User: The target is an RNA-binding S4 domain-containing protein from Acidobacteriota.

Target sequence: MADRVRLDVFLDVACLAKTRSQAKELCDGGKVEVNGERAKPHRLVGAGDRIKLTLGPGRKREVVVREVRDTHVSKAEARTLYEDVTPPPTPEELALRRMAPPPAPPKGWGRPEKKDRRALERLRGRK

Starting nanobody, numbered sequentially: QVQLVESGGGLVQPGRSLRLSCAASGYTLSGNLVAWYRQAPGKQRELVASIFSDGGTIYADSVKGRFTISRDNGKNTVYLQMNSLKPEDTAVYYCNVQQGNYWGQGTQVTVSS

The predicted pose of the binder on its target:
Amino acid sequence: MADRVRLDVFLDVACLAKTRSQAKELCDGGKVEVNGERAKPHRLVGAGDRIKLTLGPGRKREVVVREVRDTHVSKAEARTLYEDVTPPPTPEELALRRMAPPPAPPKGWGRPEKKDRRALERLRGRK
Amino acid sequence: QVQLVESGGGLVQPGRSLRLSCAASGYTLSGNLVAWYRQAPGKQRELVASIFSDGGTIYADSVKGRFTISRDNGKNTVYLQMNSLKPEDTAVYYCNVQQGNYWGQGTQVTVSS
């Protein structure tokens, strides 16, 4: 049984990212911290590590690893690999959500058009 | 305000036992993930043990079989029973609640002849 796995593998197997490629993109984009430090996709993680995902302005998810797998498991089993410890949003985070509900910038400023919004959303999730 | 207070540290001889307590006020520990960390001089802080919301536990390899984390919800307190203490266990021990990232002040444990 593996004691530690790569961060990108864990995020994929635990269904915290849709694919391993997305997991790598999140890490490379600075969207993933392990124990308070930005982490590369190859960073080894194991039980007890705290992982924070930044999912958008004022939006986060924080989990603590319970155990790791190096192969895919069912979606139900994937949820047992961690405990969700995401705290309630702070007032600053709530304000960010209101100011930047991924607003479609109007042409010239504000929220992009539909195709441009999808490009922006792709940069956050990188797929 | 949330406060976590560790107690039970001290100076003991190798092979002896200590029990650490983490009492919380302003926050309910039941249903939350609580951990013990330790930091020895000149070293980074390391995880010792965690107790998950459902009562599941994990331990660092260096303490497995010797230390036991437990929770008393009626007293809003988490314990770390430390048996067969070694000089390598010398450190300041900290209680942490992962939700909200609350920390106690720490309690010193020194294992020495």

All structures and binding effects here are computed, not measured.

Would a variant with serine in place of Gly56 and arginine in place of Gln99 be preferred over the starting design?

Advisor: Yes, it is predicted to bind better. In CDR2, Gly56 only grazes the target's Arg66, whereas serine's hydroxyl can hydrogen-bond to it. In CDR3, Gln99 rests against the target's Val85; the longer arginine also reaches Thr86 and Pro87 and hydrogen-bonds to the backbone of Asp84 and Thr86. Either change could be responsible, and both enter the running best.

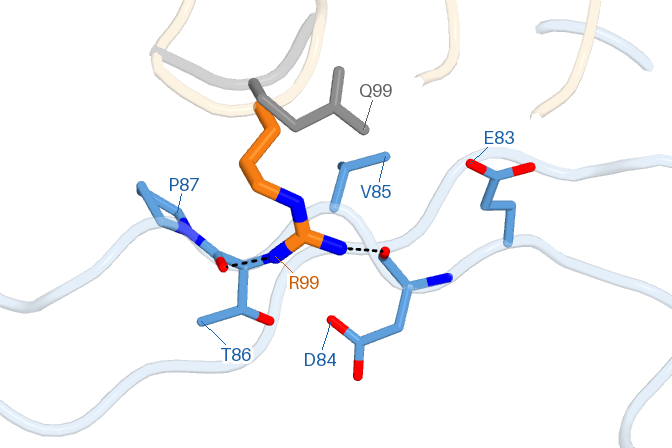
Arginine (orange) in place of Gln99 (gray), beside target residues Glu83 to Pro87 (blue). Throughout, dashed lines are the polar contacts of just the one model drawn; some don't hold up in repeat predictions, and the text doesn't count them.

User: Give a verdict on tryptophan in place of Phe52: tighter, looser or the same?

Advisor: Much looser, by prediction. This CDR2 phenylalanine lies against the target's Val64, Val65, Arg66 and Glu83. Tryptophan loses Val65, and the binder's framework Leu47 leaves the target's Gly48, suggesting that the larger ring shifts the fit.

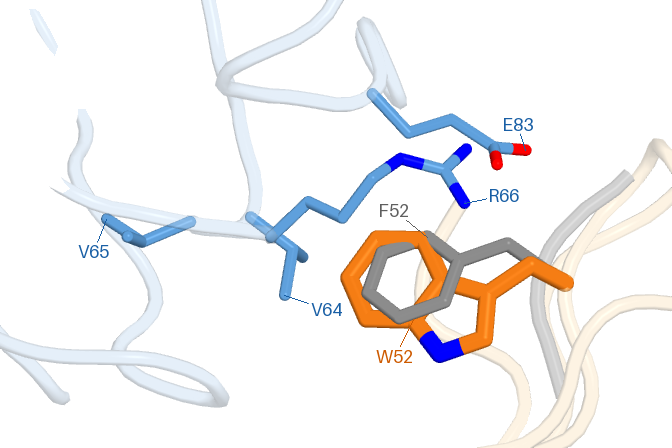
Tryptophan in place of Phe52, with target Val64, Val65, Arg66 and Glu83.

User: Does leucine in place of Phe52 reduce affinity?

Advisor: Yes, predicted affinity falls. Of phenylalanine's four partners, leucine keeps only Arg66, although the binder's Ile58 gains contact with the target's Gly48. Leucine is hydrophobic too, but probably cannot cover the surface that a flat ring does.

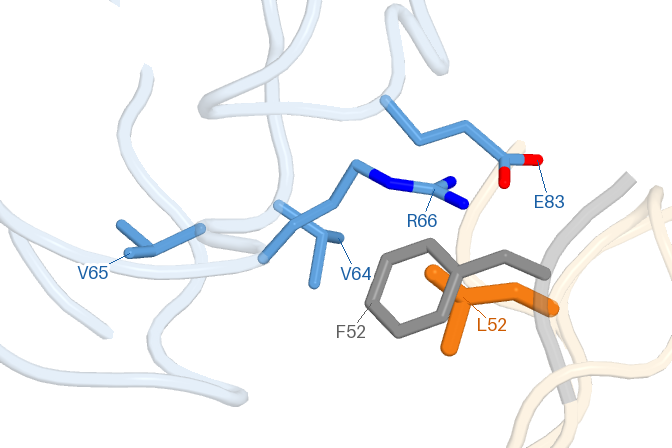
Leucine in place of Phe52, with target Val64, Val65, Arg66 and Glu83.

User: Would tyrosine in place of Gln98, with serine in place of Arg99, strengthen the grip?

Advisor: No, the modelled grip weakens greatly. In CDR3, tyrosine still touches the target's Arg50, Val64 and Val85 but lacks glutamine's hydrogen bonds to Arg50. The short serine keeps none of arginine's contacts steadily. The two effects cannot be separated here.

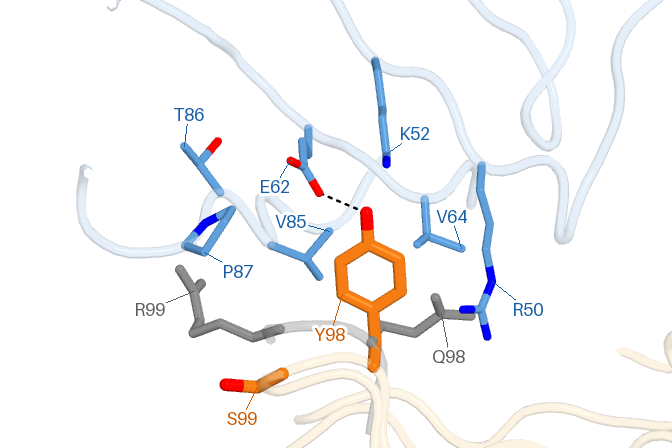
Tyrosine and serine in place of Gln98 and Arg99, with target residues including Arg50, Val64 and Val85.

User: Does proline in place of Gln98 strengthen the binder's hold?

Advisor: Yes, predicted binding strengthens. Proline gives up the hydrogen bonds to the target's Arg50 but stays against Val64 and Val85, while the binder's Leu33, in CDR1, gains a backbone hydrogen bond to the target's Glu83. The compact, nonpolar ring may suit the valines and steady the loop. Pro98 joins the running best.

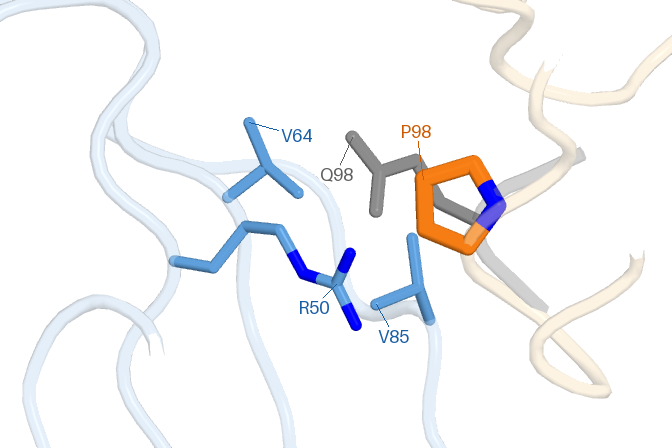
Proline in place of Gln98, with target Arg50, Val64 and Val85.

User: Tell me what arginine in place of Phe52 does to affinity.

Advisor: It lowers predicted affinity sharply, and no reliable binding pose emerges. A positive charge is plausibly unwelcome where the ring lay against the target's valines and Arg66.

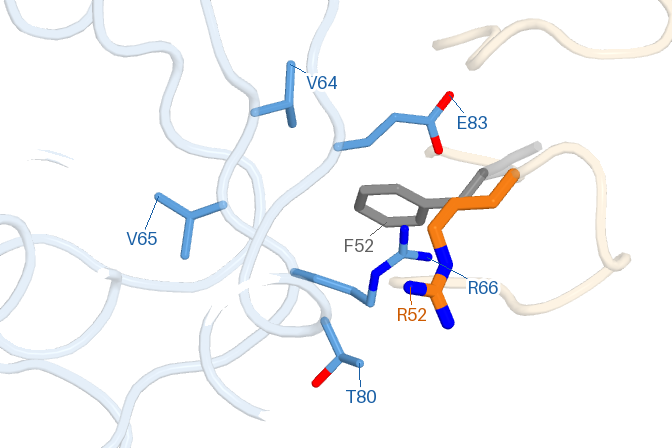
Arginine in place of Phe52, overlaid on the earlier pose, near target Val64, Val65, Arg66 and Glu83.

User: Would glycine in place of Ser53, with tryptophan in place of Arg99, be preferred over the running best?

Advisor: No, the running best is predicted to bind better. In CDR2, glycine keeps the backbone hydrogen bond to the target's Glu83 but loses the side-chain one. Tryptophan lies along the target's Val85, Pro87 and Pro88 without arginine's hydrogen bonds. Elsewhere, the binder's Leu33 stops nestling against Glu83 and Val85, and its Asn101 gains a hydrogen bond to the target's Arg50. The gains apparently fall short of the losses.

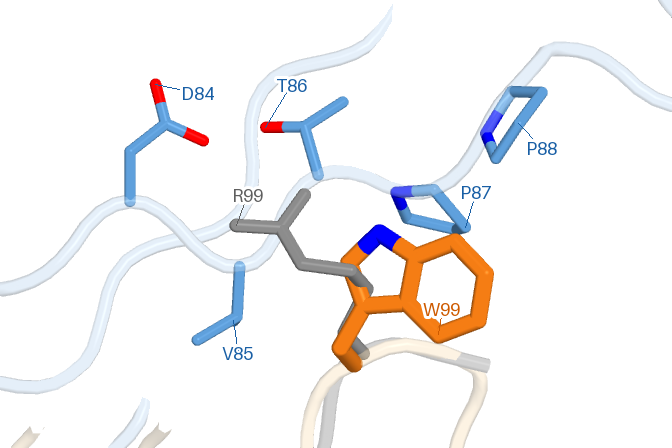
Tryptophan in place of Arg99, beside target Asp84 to Pro88.

User: What is the verdict on tyrosine in place of Phe52 with aspartate in place of Ser53?

Advisor: Far looser in the prediction, with no dependable pose. Tyrosine adds a hydroxyl to a closely fitted ring, and aspartate brings negative charge to a position that bonds with the target's acidic Glu83. Either could be disruptive.

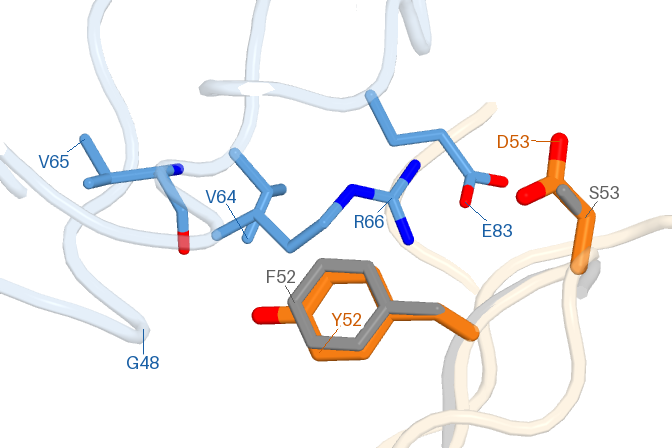
Tyrosine and aspartate in place of Phe52 and Ser53, overlaid on the earlier pose, near target Val64, Arg66 and Glu83.

User: Does proline in place of Ser53, with leucine in place of Asp54, reduce affinity?

Advisor: Yes, computed affinity drops steeply, and the pose becomes uncertain. Proline has neither a hydroxyl nor a backbone NH to offer the target's Glu83, and leucine cannot form the salt bridge that Asp54, also in CDR2, makes with the target's Arg66. Their shares of the loss are unknown.

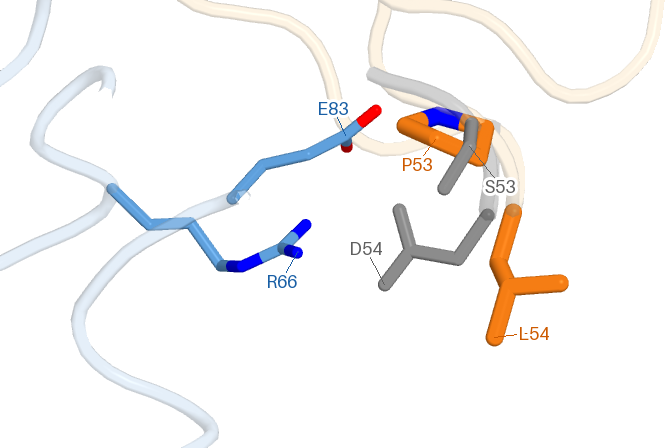
Proline and leucine in place of Ser53 and Asp54, overlaid on the earlier pose, with target Arg66 and Glu83.

User: Would asparagine in place of Asp54 strengthen the grip?

Advisor: No, predicted binding stays roughly where it was. The salt bridge to the target's Arg66 gives way to a glancing contact, so the charge seems dispensable when a similarly sized polar residue takes over. The running best keeps Asp54.

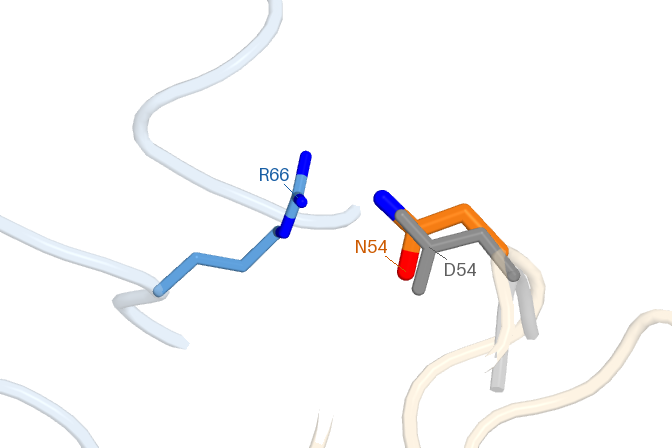
Asparagine in place of Asp54, with target Arg66.

User: Does tyrosine in place of Phe52, with lysine in place of Gly100, strengthen the hold?

Advisor: No, binding is predicted to be much weaker, and no pose is trustworthy. Gly100, in CDR3, only brushes the target's Pro87, and lysine adds bulk and charge there. Tyrosine's second appearance in a poor pair casts suspicion on its hydroxyl without isolating it.

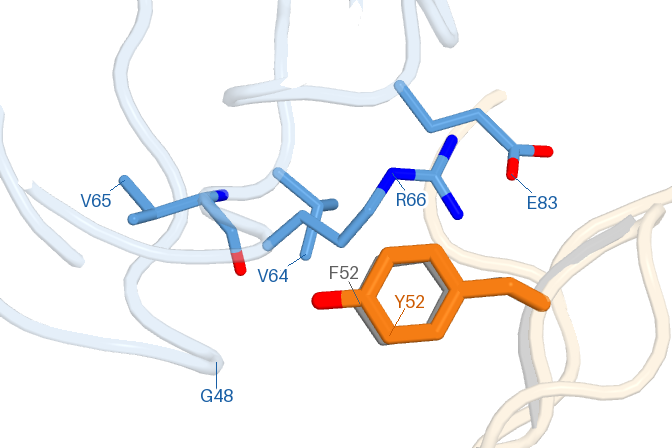
Tyrosine in place of Phe52, overlaid on the earlier pose, near target Val64, Val65, Arg66 and Glu83.

User: Tell me what threonine in place of Asp54, with asparagine in place of Arg99, does to affinity.

Advisor: It lowers expected affinity greatly and leaves the pose unresolved. Threonine removes the charge facing the target's Arg66, and asparagine may be too short to reach the backbone of the target's Asp84 and Thr86. Losing that charge was tolerated earlier, but threonine's branched shape could matter, so neither change is singled out.

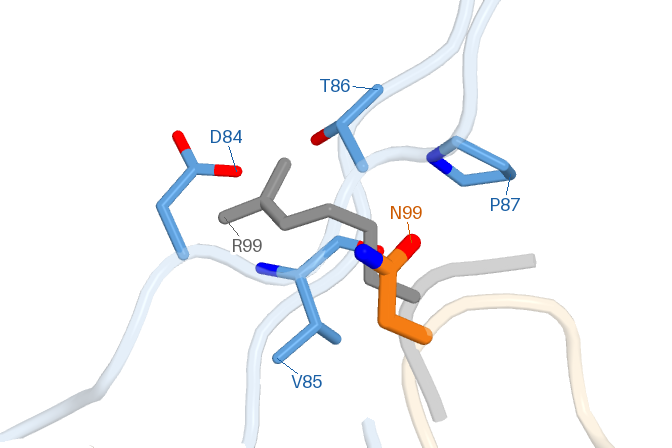
Asparagine in place of Arg99, beside target Asp84 to Pro87.

User: Would threonine in place of Asn96 be preferred over the running best?

Advisor: No, neither is predicted to bind appreciably better. Asn96, in CDR3, hardly meets the target's Arg50, and threonine makes no lasting contact, so little seems at stake. Asn96 stays.

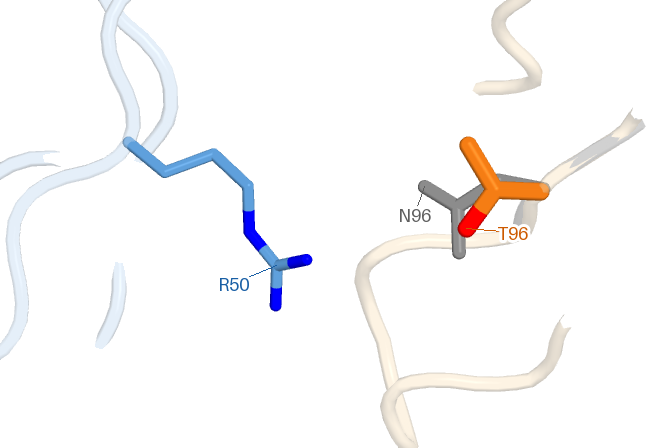
Threonine in place of Asn96, with target Arg50.

User: Give a verdict on tyrosine in place of Asp54.

Advisor: Much looser, as modelled. The salt bridge goes, and tyrosine only skims the target's Arg66. Asparagine lost the same bridge harmlessly, so the contacts don't explain this; the ring's bulk may be the trouble.

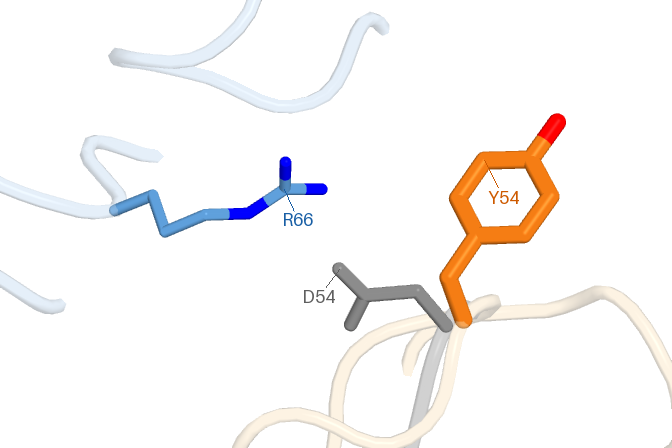
Tyrosine in place of Asp54, with target Arg66.

User: Does tryptophan in place of Pro98 reduce affinity?

Advisor: Yes, predicted affinity falls a long way. Tryptophan keeps proline's contacts with the target's Val64 and Val85 and adds Arg50, so contacts alone don't account for it. Crowding or a less constrained loop could be responsible.

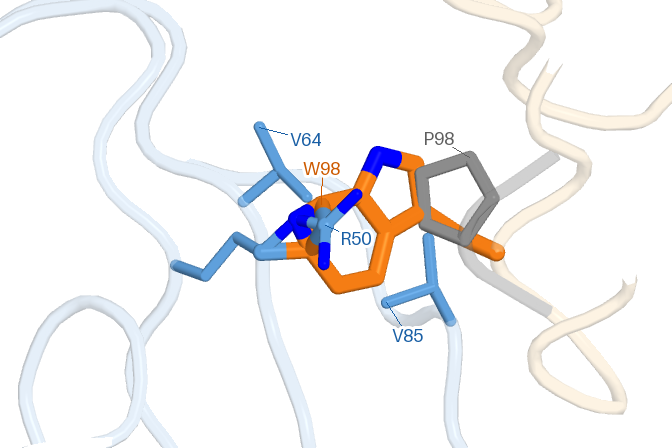
Tryptophan in place of Pro98, with target Arg50, Val64 and Val85.

User: Would asparagine in place of Phe52 strengthen the grip?

Advisor: No, the predicted grip is far weaker, with no convincing pose. A small polar amide probably cannot replace the ring's broad contact with the target's Val64, Val65, Arg66 and Glu83.

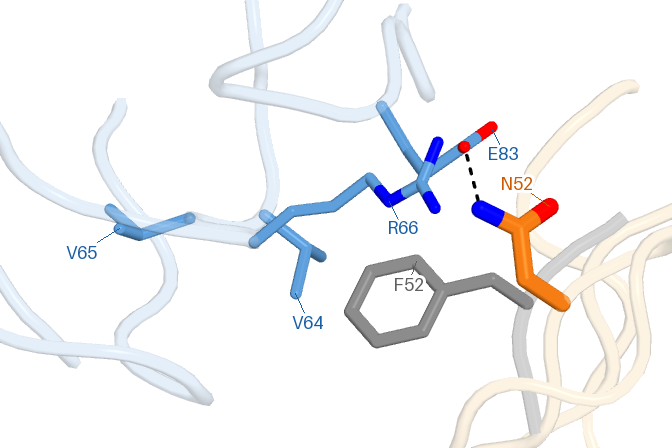
Asparagine in place of Phe52, with target Val64, Val65, Arg66 and Glu83.

User: Which design is best overall, and what does this target want?

Advisor: The design from round five, carrying Ser56, Pro98 and Arg99, is predicted to bind far better than the start, with a confidently modelled interface.

Its sequence: QVQLVESGGGLVQPGRSLRLSCAASGYTLSGNLVAWYRQAPGKQRELVASIFSDGSTIYADSVKGRFTISRDNGKNTVYLQMNSLKPEDTAVYYCNVPRGNYWGQGTQVTVSS

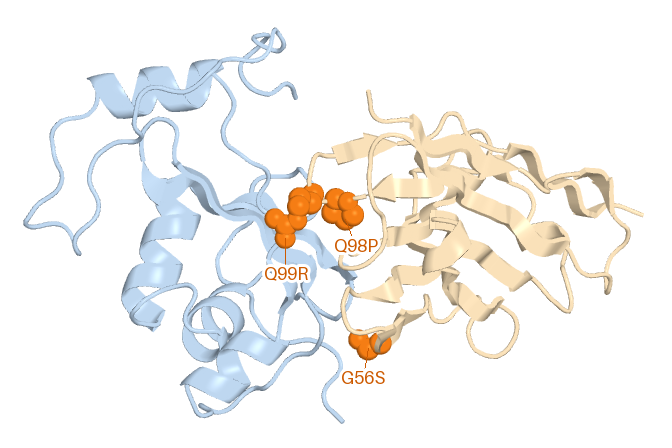
The final complex, target pale blue and binder pale orange, with changed side chains as orange spheres.

The predictions favor a binder that covers the target's strand residues Val64, Val65 and Glu83 and the neighboring Arg66 and Val85. At binder position 52 they favor phenylalanine over every larger, smaller or charged replacement tried. At 98 they favor compact proline against Val64 and Val85, even at the cost of hydrogen bonds to Arg50.

Around this core, the binder's Leu33 and Ser53 hydrogen-bond to Glu83, Asp54 and Ser56 meet Arg66, and Arg99 reaches the backbone of Asp84 and Thr86. Position 54 seems to need a small polar side chain, aspartate or asparagine, while 96 tolerates threonine. Support for Ser53, Ser56 and Arg99 comes only from paired changes. The predictions argue against replacing Phe52, putting bulky aromatics at 54 or 98, and, more tentatively, giving up the hydrogen-bonding side chains at 53 and 99.